# A helical minibinder against an Erysipelotrichales post-transcriptional regulator

The starting design is a 67-residue minibinder that lays two helices against a helical surface of its target, a post-transcriptional regulator from Erysipelotrichales.

Target sequence: MYSINRLPKDIHFLIHSKAFEFGNEGIQKIDAQDIKDYLYNVTWKNKSELEYCDIIDDIMSLSFSVVFDYLKTKVIIEAKNKNISDFNDLIFK

Starting design: PSPSELEAARLLRLIRRINSQVEEVERLGASGAISSEEAERRLADLYNQANPAFRQEWGVLRRVRAQ

Co-folded model of the target and the binder:
């Protein structure tokens, strides 16, 4: 079972478990959807199939700081694209 | 099966076992057999126990893959 587009239920649960672990480690909440966004848009961006060992490794090796930095970058890009928020001034200044 | 595949299967079985326990707590909460507060407490306990176990088994998998 190698397709990242058809991950089994147990792998989705592992992602939720990772999100819970991150919630214990940081002030900023990182939920399972945030982790999925990182995995599909960064880790698995140009991939369609992986061995289960690699899928498990990719999820388990995630660090809070790496995912948090991704989310910060995503917020900055969204603010730039929307051009609707003072958030940009807070982040860059 | 390779040692890496065998160890990954071990970890997957542990993940599946814990997920089944989580689903049971969620079912009890949804049915009203336990309060939502009690369900949340039990879920937190399950995750707090499971995460170290997942990390331990993952450590074994990483060691096997590095060989």
């Amino acid at each position: 079972m190698y397709s990242i587009n058809r991950l089994p239920k147990d792998i989705h649960f592992l992602i939720h478990s990772k999100a819970f672990e991150f919630g214990n480690e940081g002030i900023q909440k990182i939920d399972a959807q945030d982790i999925k966004d990182y995995l599909y848009n960064v880790t698995w961006k140009n991939k369609s199939e992986l061995e289960y060992c690699d899928i498990i490794d990719d999820i388990m090796s995630l660090s809070f700081s790496v995912v948090f930095d991704y989310l910060k970058t995503k917020v900055i890009i969204e603010a730039k694209n929307k051009n609707i928020s003072d958030f940009n001034d807070l982040i860059f200044k | 099966p390779s040692p890496s595949e065998l160890e990954a299967a071990r970890l997957l079985r542990l993940i599946r076992r814990i997920n089944s326990q989580v689903e049971e707590v969620e079912r009890l909460g949804a049915s009203g057999a336990i309060s939502s507060e009690e369900a949340e407490r039990r879920l937190a306990d399950l995750y707090n126990q499971a995460n170290p176990a997942f990390r331990q088994e993952w450590g074994v998998l990483r060691r096997v893959r590095a060989q």

On binder helix 1, Ile18, Asn19 and Val22 gather around target Phe13, while Arg16 and Glu23 form salt bridges with target Asp10 and Lys9, respectively. On helix 2, Tyr47 and Phe54 also meet target Phe13, Arg55 pairs with target Glu21, and Trp58 rests against target Met60 and Ser61. All structures and binding effects described here come from computational prediction, not from experiment.

## The aromatic patch at target Phe13 and Phe20

The first step, binder Tyr47→Val, is best read as a large downgrade to predicted binding. The tyrosine lies across target Phe13, Ser17 and Phe20, whereas valine no longer reaches Phe20. Helix 1 contacts also rearrange, and binder Glu23 loses its salt bridge to target Lys9. The ring probably helps seat the whole binder.

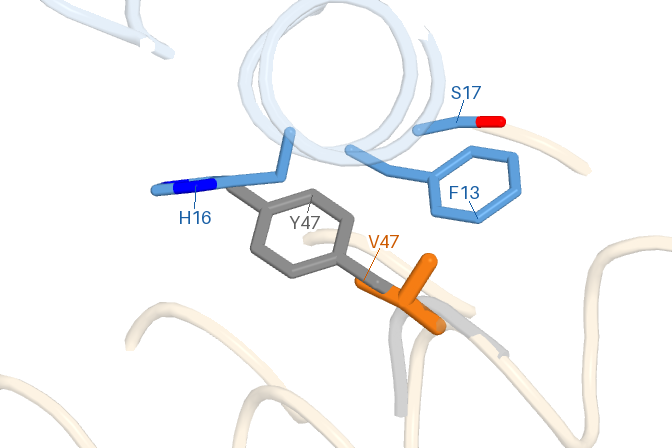
Binder Tyr47→Val near target Phe13, His16 and Ser17, with the old binder laid onto the new pose, the old side chain gray, the new one orange and target residues blue. Only one of the repeated predictions is pictured each time, with dashes for its possible hydrogen bonds; the text goes by what most predictions agree on, which may be fewer bonds.

Owing to binder Tyr47→Phe, the modelled complex weakens. Phenylalanine covers the same target residues, Phe13, Ser17 and Phe20, so the contacts do not explain the cost of removing the hydroxyl. Tyr47 stays.

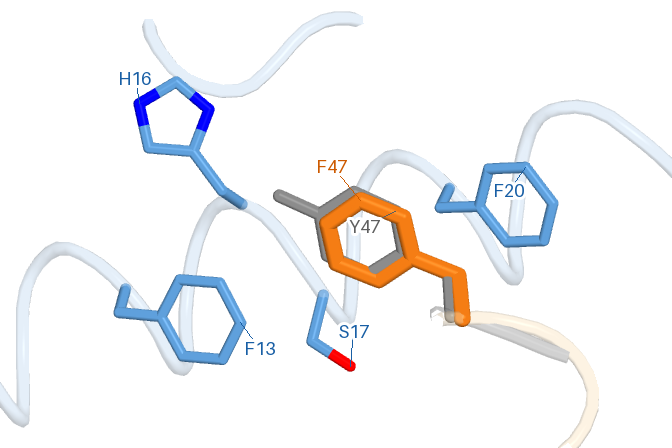
Binder Tyr47→Phe beside target Phe13, His16, Ser17 and Phe20.

The Asn19→Asp variant looks like neither a better nor a worse binder than the working design in the prediction. Aspartate keeps the contact with target Phe13 and adds a salt bridge to target Lys9. The cost of partly removing water from the charges may offset their attraction, and the substitution is not kept.

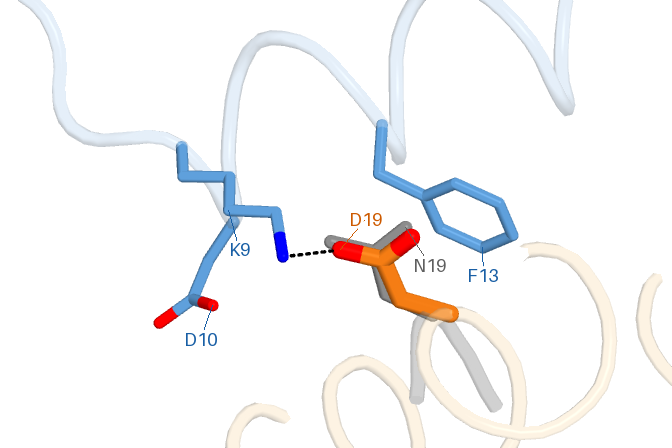
Binder Asn19→Asp with target Lys9, Asp10 and Phe13.

## The charged flanks at target Glu21 and Asp10

Binder Arg55→Tyr amounts to an upgrade to predicted binding. Arginine forms a salt bridge with target Glu21 but sits close to the like charge of target Lys18. Tyrosine hydrogen-bonds to both and lies against target Glu21 and Met60, although binder Asn51 loses its hydrogen bond to target Ser17. Relief of repulsion and added packing plausibly account for the gain, and Tyr55 enters the working design.

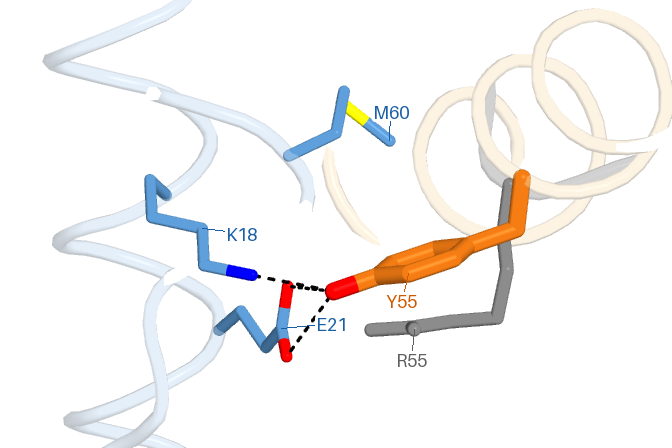
Binder Arg55→Tyr among target Lys18, Glu21 and Met60.

With binder Asn19→Gln, the complex is predicted to hold about as well as before. The longer amide touches target Phe13, as asparagine does, and finds no new partner. Asn19 remains.

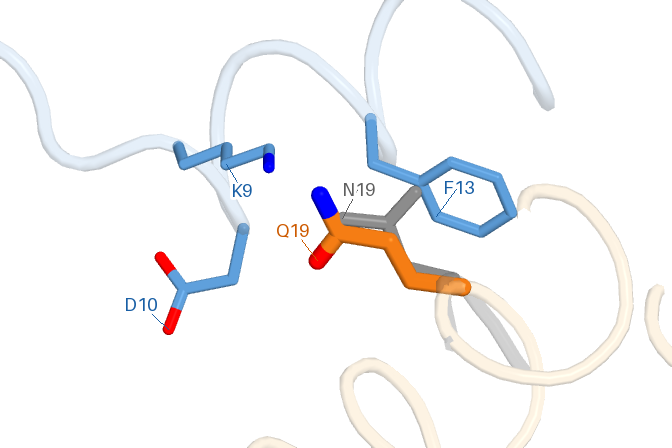
Binder Asn19→Gln next to target Lys9, Asp10 and Phe13.

The Tyr55→Trp variant is predicted to be a worse binder than the working design. Tryptophan preserves the contacts with target Glu21 and Met60 but loses the hydrogen bond to target Lys18. A tyrosine hydroxyl can both donate and accept hydrogen bonds, while the indole NH only donates, which may suit this lysine–glutamate pair less well. Tyr55 is retained.

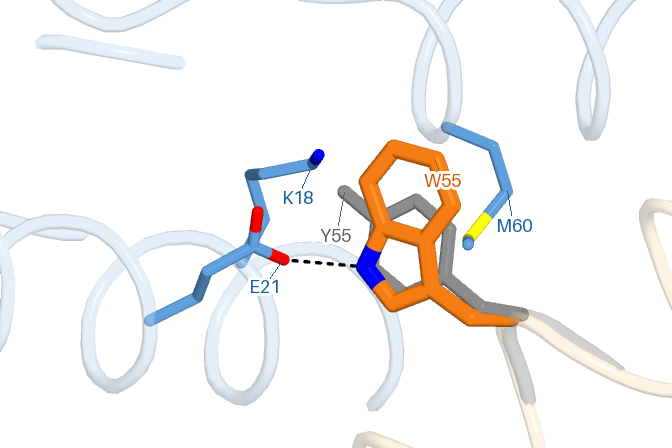
Binder Tyr55→Trp with target Lys18, Glu21 and Met60.

Binder Ile15→His, on helix 1, represents a large downgrade to computed binding. Isoleucine fits against target Asp10 and Leu14, and histidine keeps only the latter contact. Nearby, binder Leu11, Arg16 and Ile18 lose their packing against target Ile56, Asp10 and Phe13, respectively. A flat, polar ring seems to fit poorly where the branched aliphatic chain sits, and the substitution is dropped.

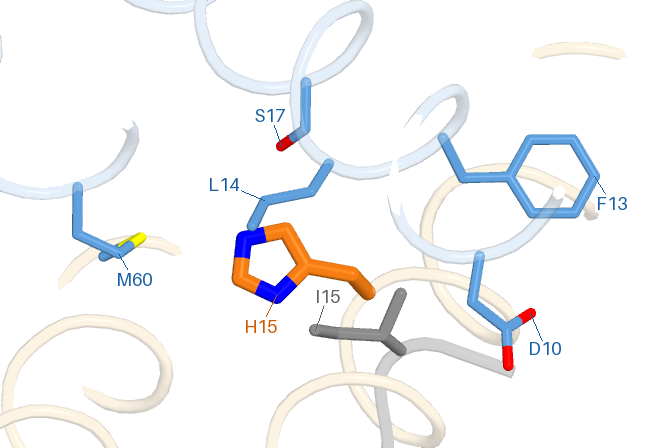
Binder Ile15→His amid target Asp10, Phe13, Leu14, Ser17 and Met60.

Owing to binder Asn19→Arg, the predicted complex strengthens. Where asparagine touches only target Phe13, arginine also extends along target Lys9 and Asp10 and forms a salt bridge with Asp10. This broader contact appears to outweigh the loss of the salt bridge between binder Glu23 and target Lys9. Arg19 joins Tyr55 in the working design.

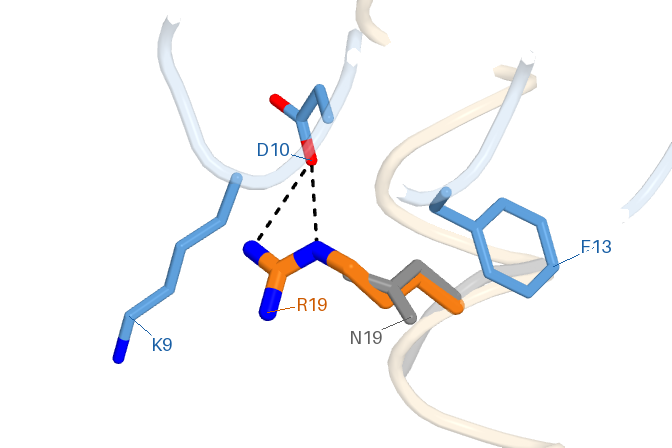
Binder Asn19→Arg alongside target Lys9, Asp10 and Phe13.

## The aromatic face of helix 2 and the edge of helix 1

Made in this new background, the Tyr47→Phe variant is predicted to bind about as well as the working design. Either ring again covers target Phe13, Ser17 and Phe20. Given the earlier loss from the same substitution, the value of the hydroxyl seems to depend on the rest of the interface. The working design keeps tyrosine.

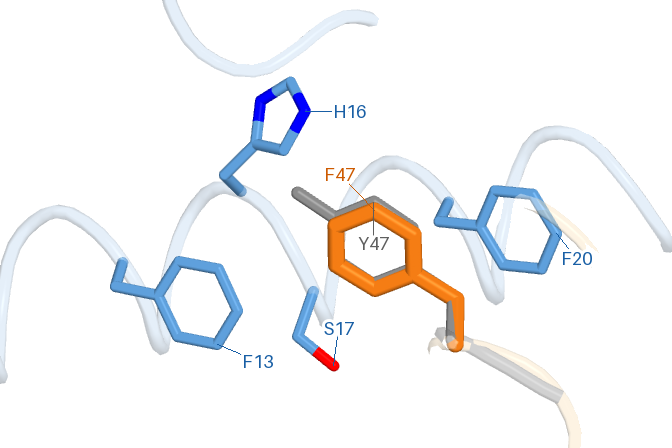
Binder Tyr47→Phe with target Phe13, His16, Ser17 and Phe20.

Binder Trp58→Val counts as a large downgrade to expected binding. Tryptophan spans target Asp57, Met60 and Ser61 and hydrogen-bonds to Asp57, whereas valine reaches only Met60. Binder Arg62 gains a salt bridge to target Asp57, and binder Asn51 regains its hydrogen bond to target Ser17, but these apparently cannot replace the broad indole surface. Trp58 stays.

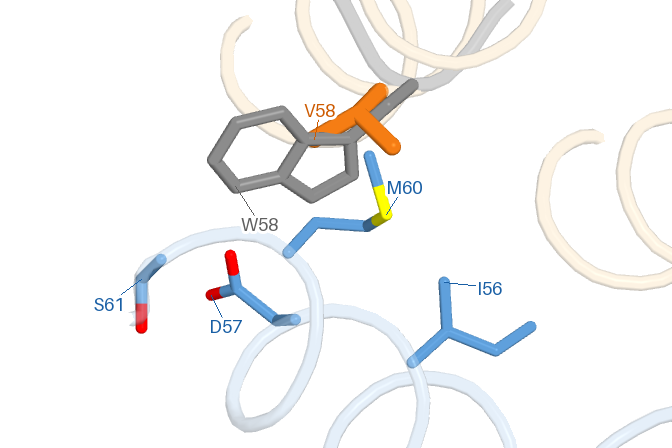
Binder Trp58→Val facing target Ile56, Asp57, Met60 and Ser61.

After binder Arg16→Asn, the modelled complex stays about as strong as before. Asparagine still lies against target Asp10, with a hydrogen bond in place of the salt bridge, suggesting that a neutral polar partner suffices here. The substitution is not carried forward.

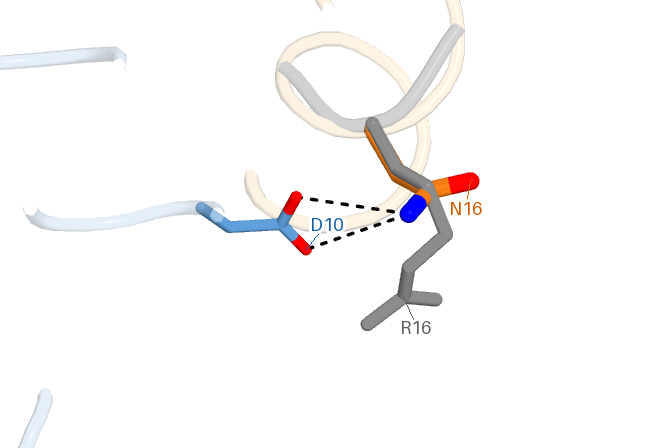
Binder Arg16→Asn beside target Asp10.

The Phe54→Arg variant looks, by prediction, like a far worse binder than the working design. Phenylalanine nestles among target Phe13, Leu14 and Ser17. With arginine the binder cannot be placed reliably, so no new contacts can be described. Forcing a charge into this largely nonpolar site is a likely cause, and Phe54 is retained.

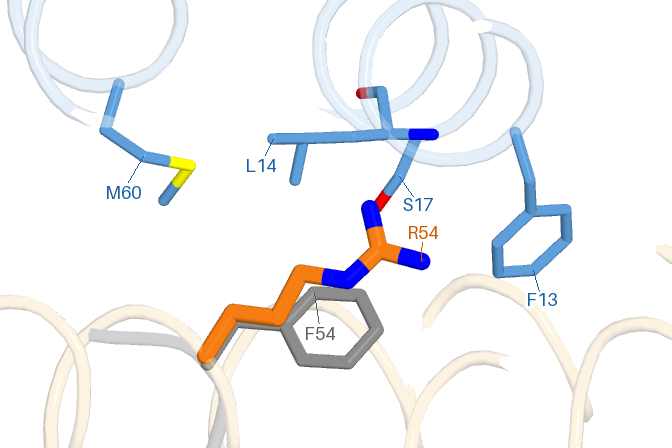
Binder Phe54→Arg with target Phe13, Leu14, Ser17 and Met60.

## Binder position 19 and its surroundings

Together, binder Arg19→Tyr and Tyr55→Val make a large downgrade to predicted binding. Tyr19 touches target Lys9 and Phe13 but gives up the packing and salt bridge with target Asp10. Val55 loses the hydrogen bonds to target Lys18 and Glu21 and only grazes target Met60. Neither substitution is tested alone, so the loss cannot be apportioned, and both are discarded.

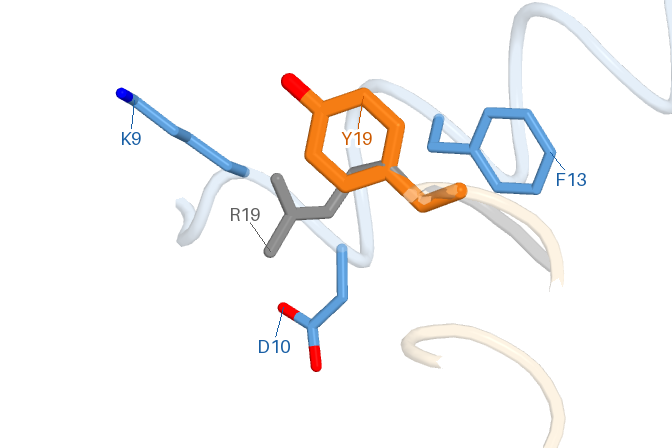
Binder Arg19→Tyr near target Lys9, Asp10 and Phe13.

Owing to binder Leu14→Glu and Arg19→Leu in combination, the computed complex strengthens. Binder position 14 makes no lasting target contact with either side chain. Leu19 rests against target Lys9 and Phe13, without arginine's link to Asp10. Binder Ile15 and Ala50 now also meet target Phe13, and binder Glu23 recovers its salt bridge to target Lys9. Meanwhile, binder Leu11, Leu12 and Ile15 part from target Ile56, Tyr52 and Asp10, respectively. Closer nonpolar packing around Phe13 may explain the gain, but neither substitution can be credited separately. Both enter the working design.

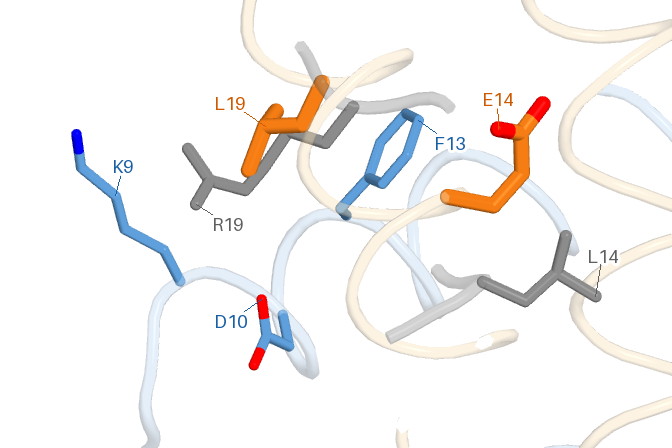
Binder Arg19→Leu and Leu14→Glu with target Lys9, Asp10 and Phe13.

The Val25→Ala variant is expected to bind far worse than the working design. Neither side chain at this helix 1 position touches the target consistently. Even so, binder Ala44, Ala50 and Asn51 lose their contacts with target Phe20, Phe13 and Ser17, respectively, while the helix 1 contacts shed in the previous step return. The effect is presumably indirect, perhaps because valine supports the arrangement of the binder's helices. Val25 stays.

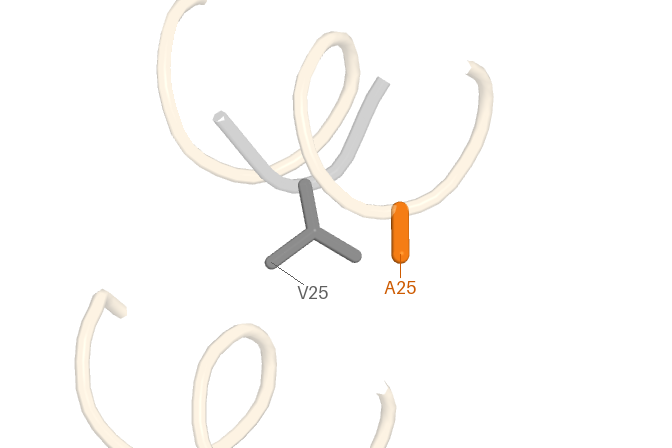
Binder Val25→Ala, with no target residue near enough to be drawn.

Binder Arg16→Trp with Leu19→Pro is a large downgrade to modelled binding. Trp16 lies against target Lys9 and Asp10 but cannot form the salt bridge, and Pro19 retains only target Phe13. Binder Val22 also leaves Phe13, and binder Asn51 loses its hydrogen bond to target Ser17. Proline lacks a backbone NH and may distort helix 1, although this step does not isolate its effect. Neither substitution is kept.

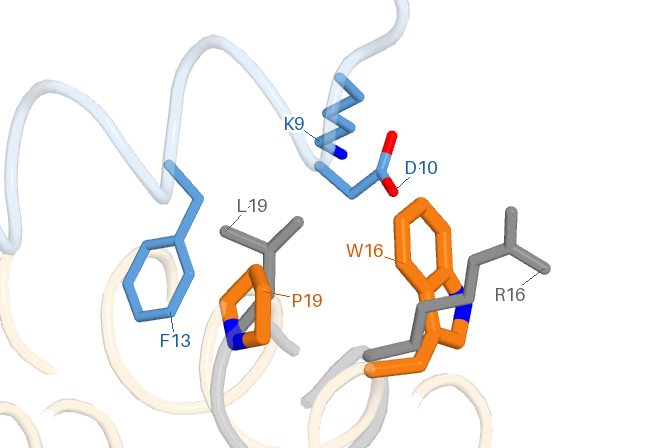
Binder Arg16→Trp and Leu19→Pro beside target Lys9, Asp10 and Phe13.

## The interface as a whole

The best design carries Leu14→Glu, Asn19→Leu and Arg55→Tyr, and is predicted to bind far better than the starting design, with a confidently modelled interface.

Final design: PSPSELEAARLLREIRRILSQVEEVERLGASGAISSEEAERRLADLYNQANPAFYQEWGVLRRVRAQ

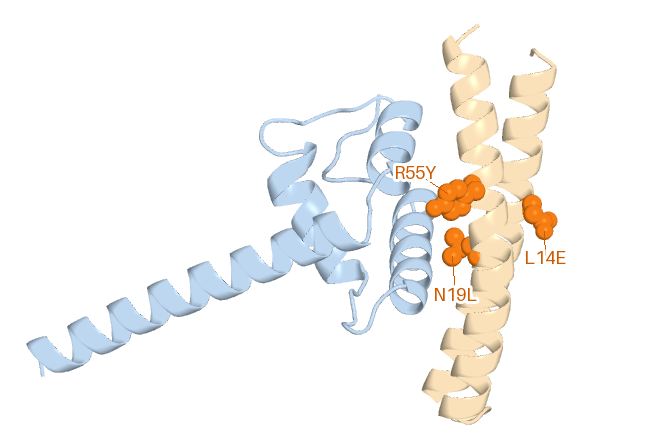
The whole final complex, with the target pale blue, the binder pale orange and side chains that differ from the start as orange spheres.

The predictions favor a row of aromatic side chains along binder helix 2. A ring at position 47 spans target Phe13 and Phe20, with tyrosine the safer choice. Phe54 fills the site at target Phe13 and Leu14, and Trp58 covers the surface around target Asp57 and Met60. At position 55, beside target Lys18 and Glu21, tyrosine is preferred to arginine or tryptophan.

On helix 1, the predictions favor aliphatic side chains at positions 15, 18, 19 and 22 around target Phe13. Arginine also helps at position 19, and leucine's advantage over it is seen only together with binder Glu14. Position 16 accepts either arginine or asparagine as a partner for target Asp10.

The predictions disfavor shrinking binder Tyr47 or Trp58 to valine, placing histidine at 15 or arginine at 54, and probably putting proline within helix 1. They also argue against trimming binder Val25, even though it lies outside the contact surface.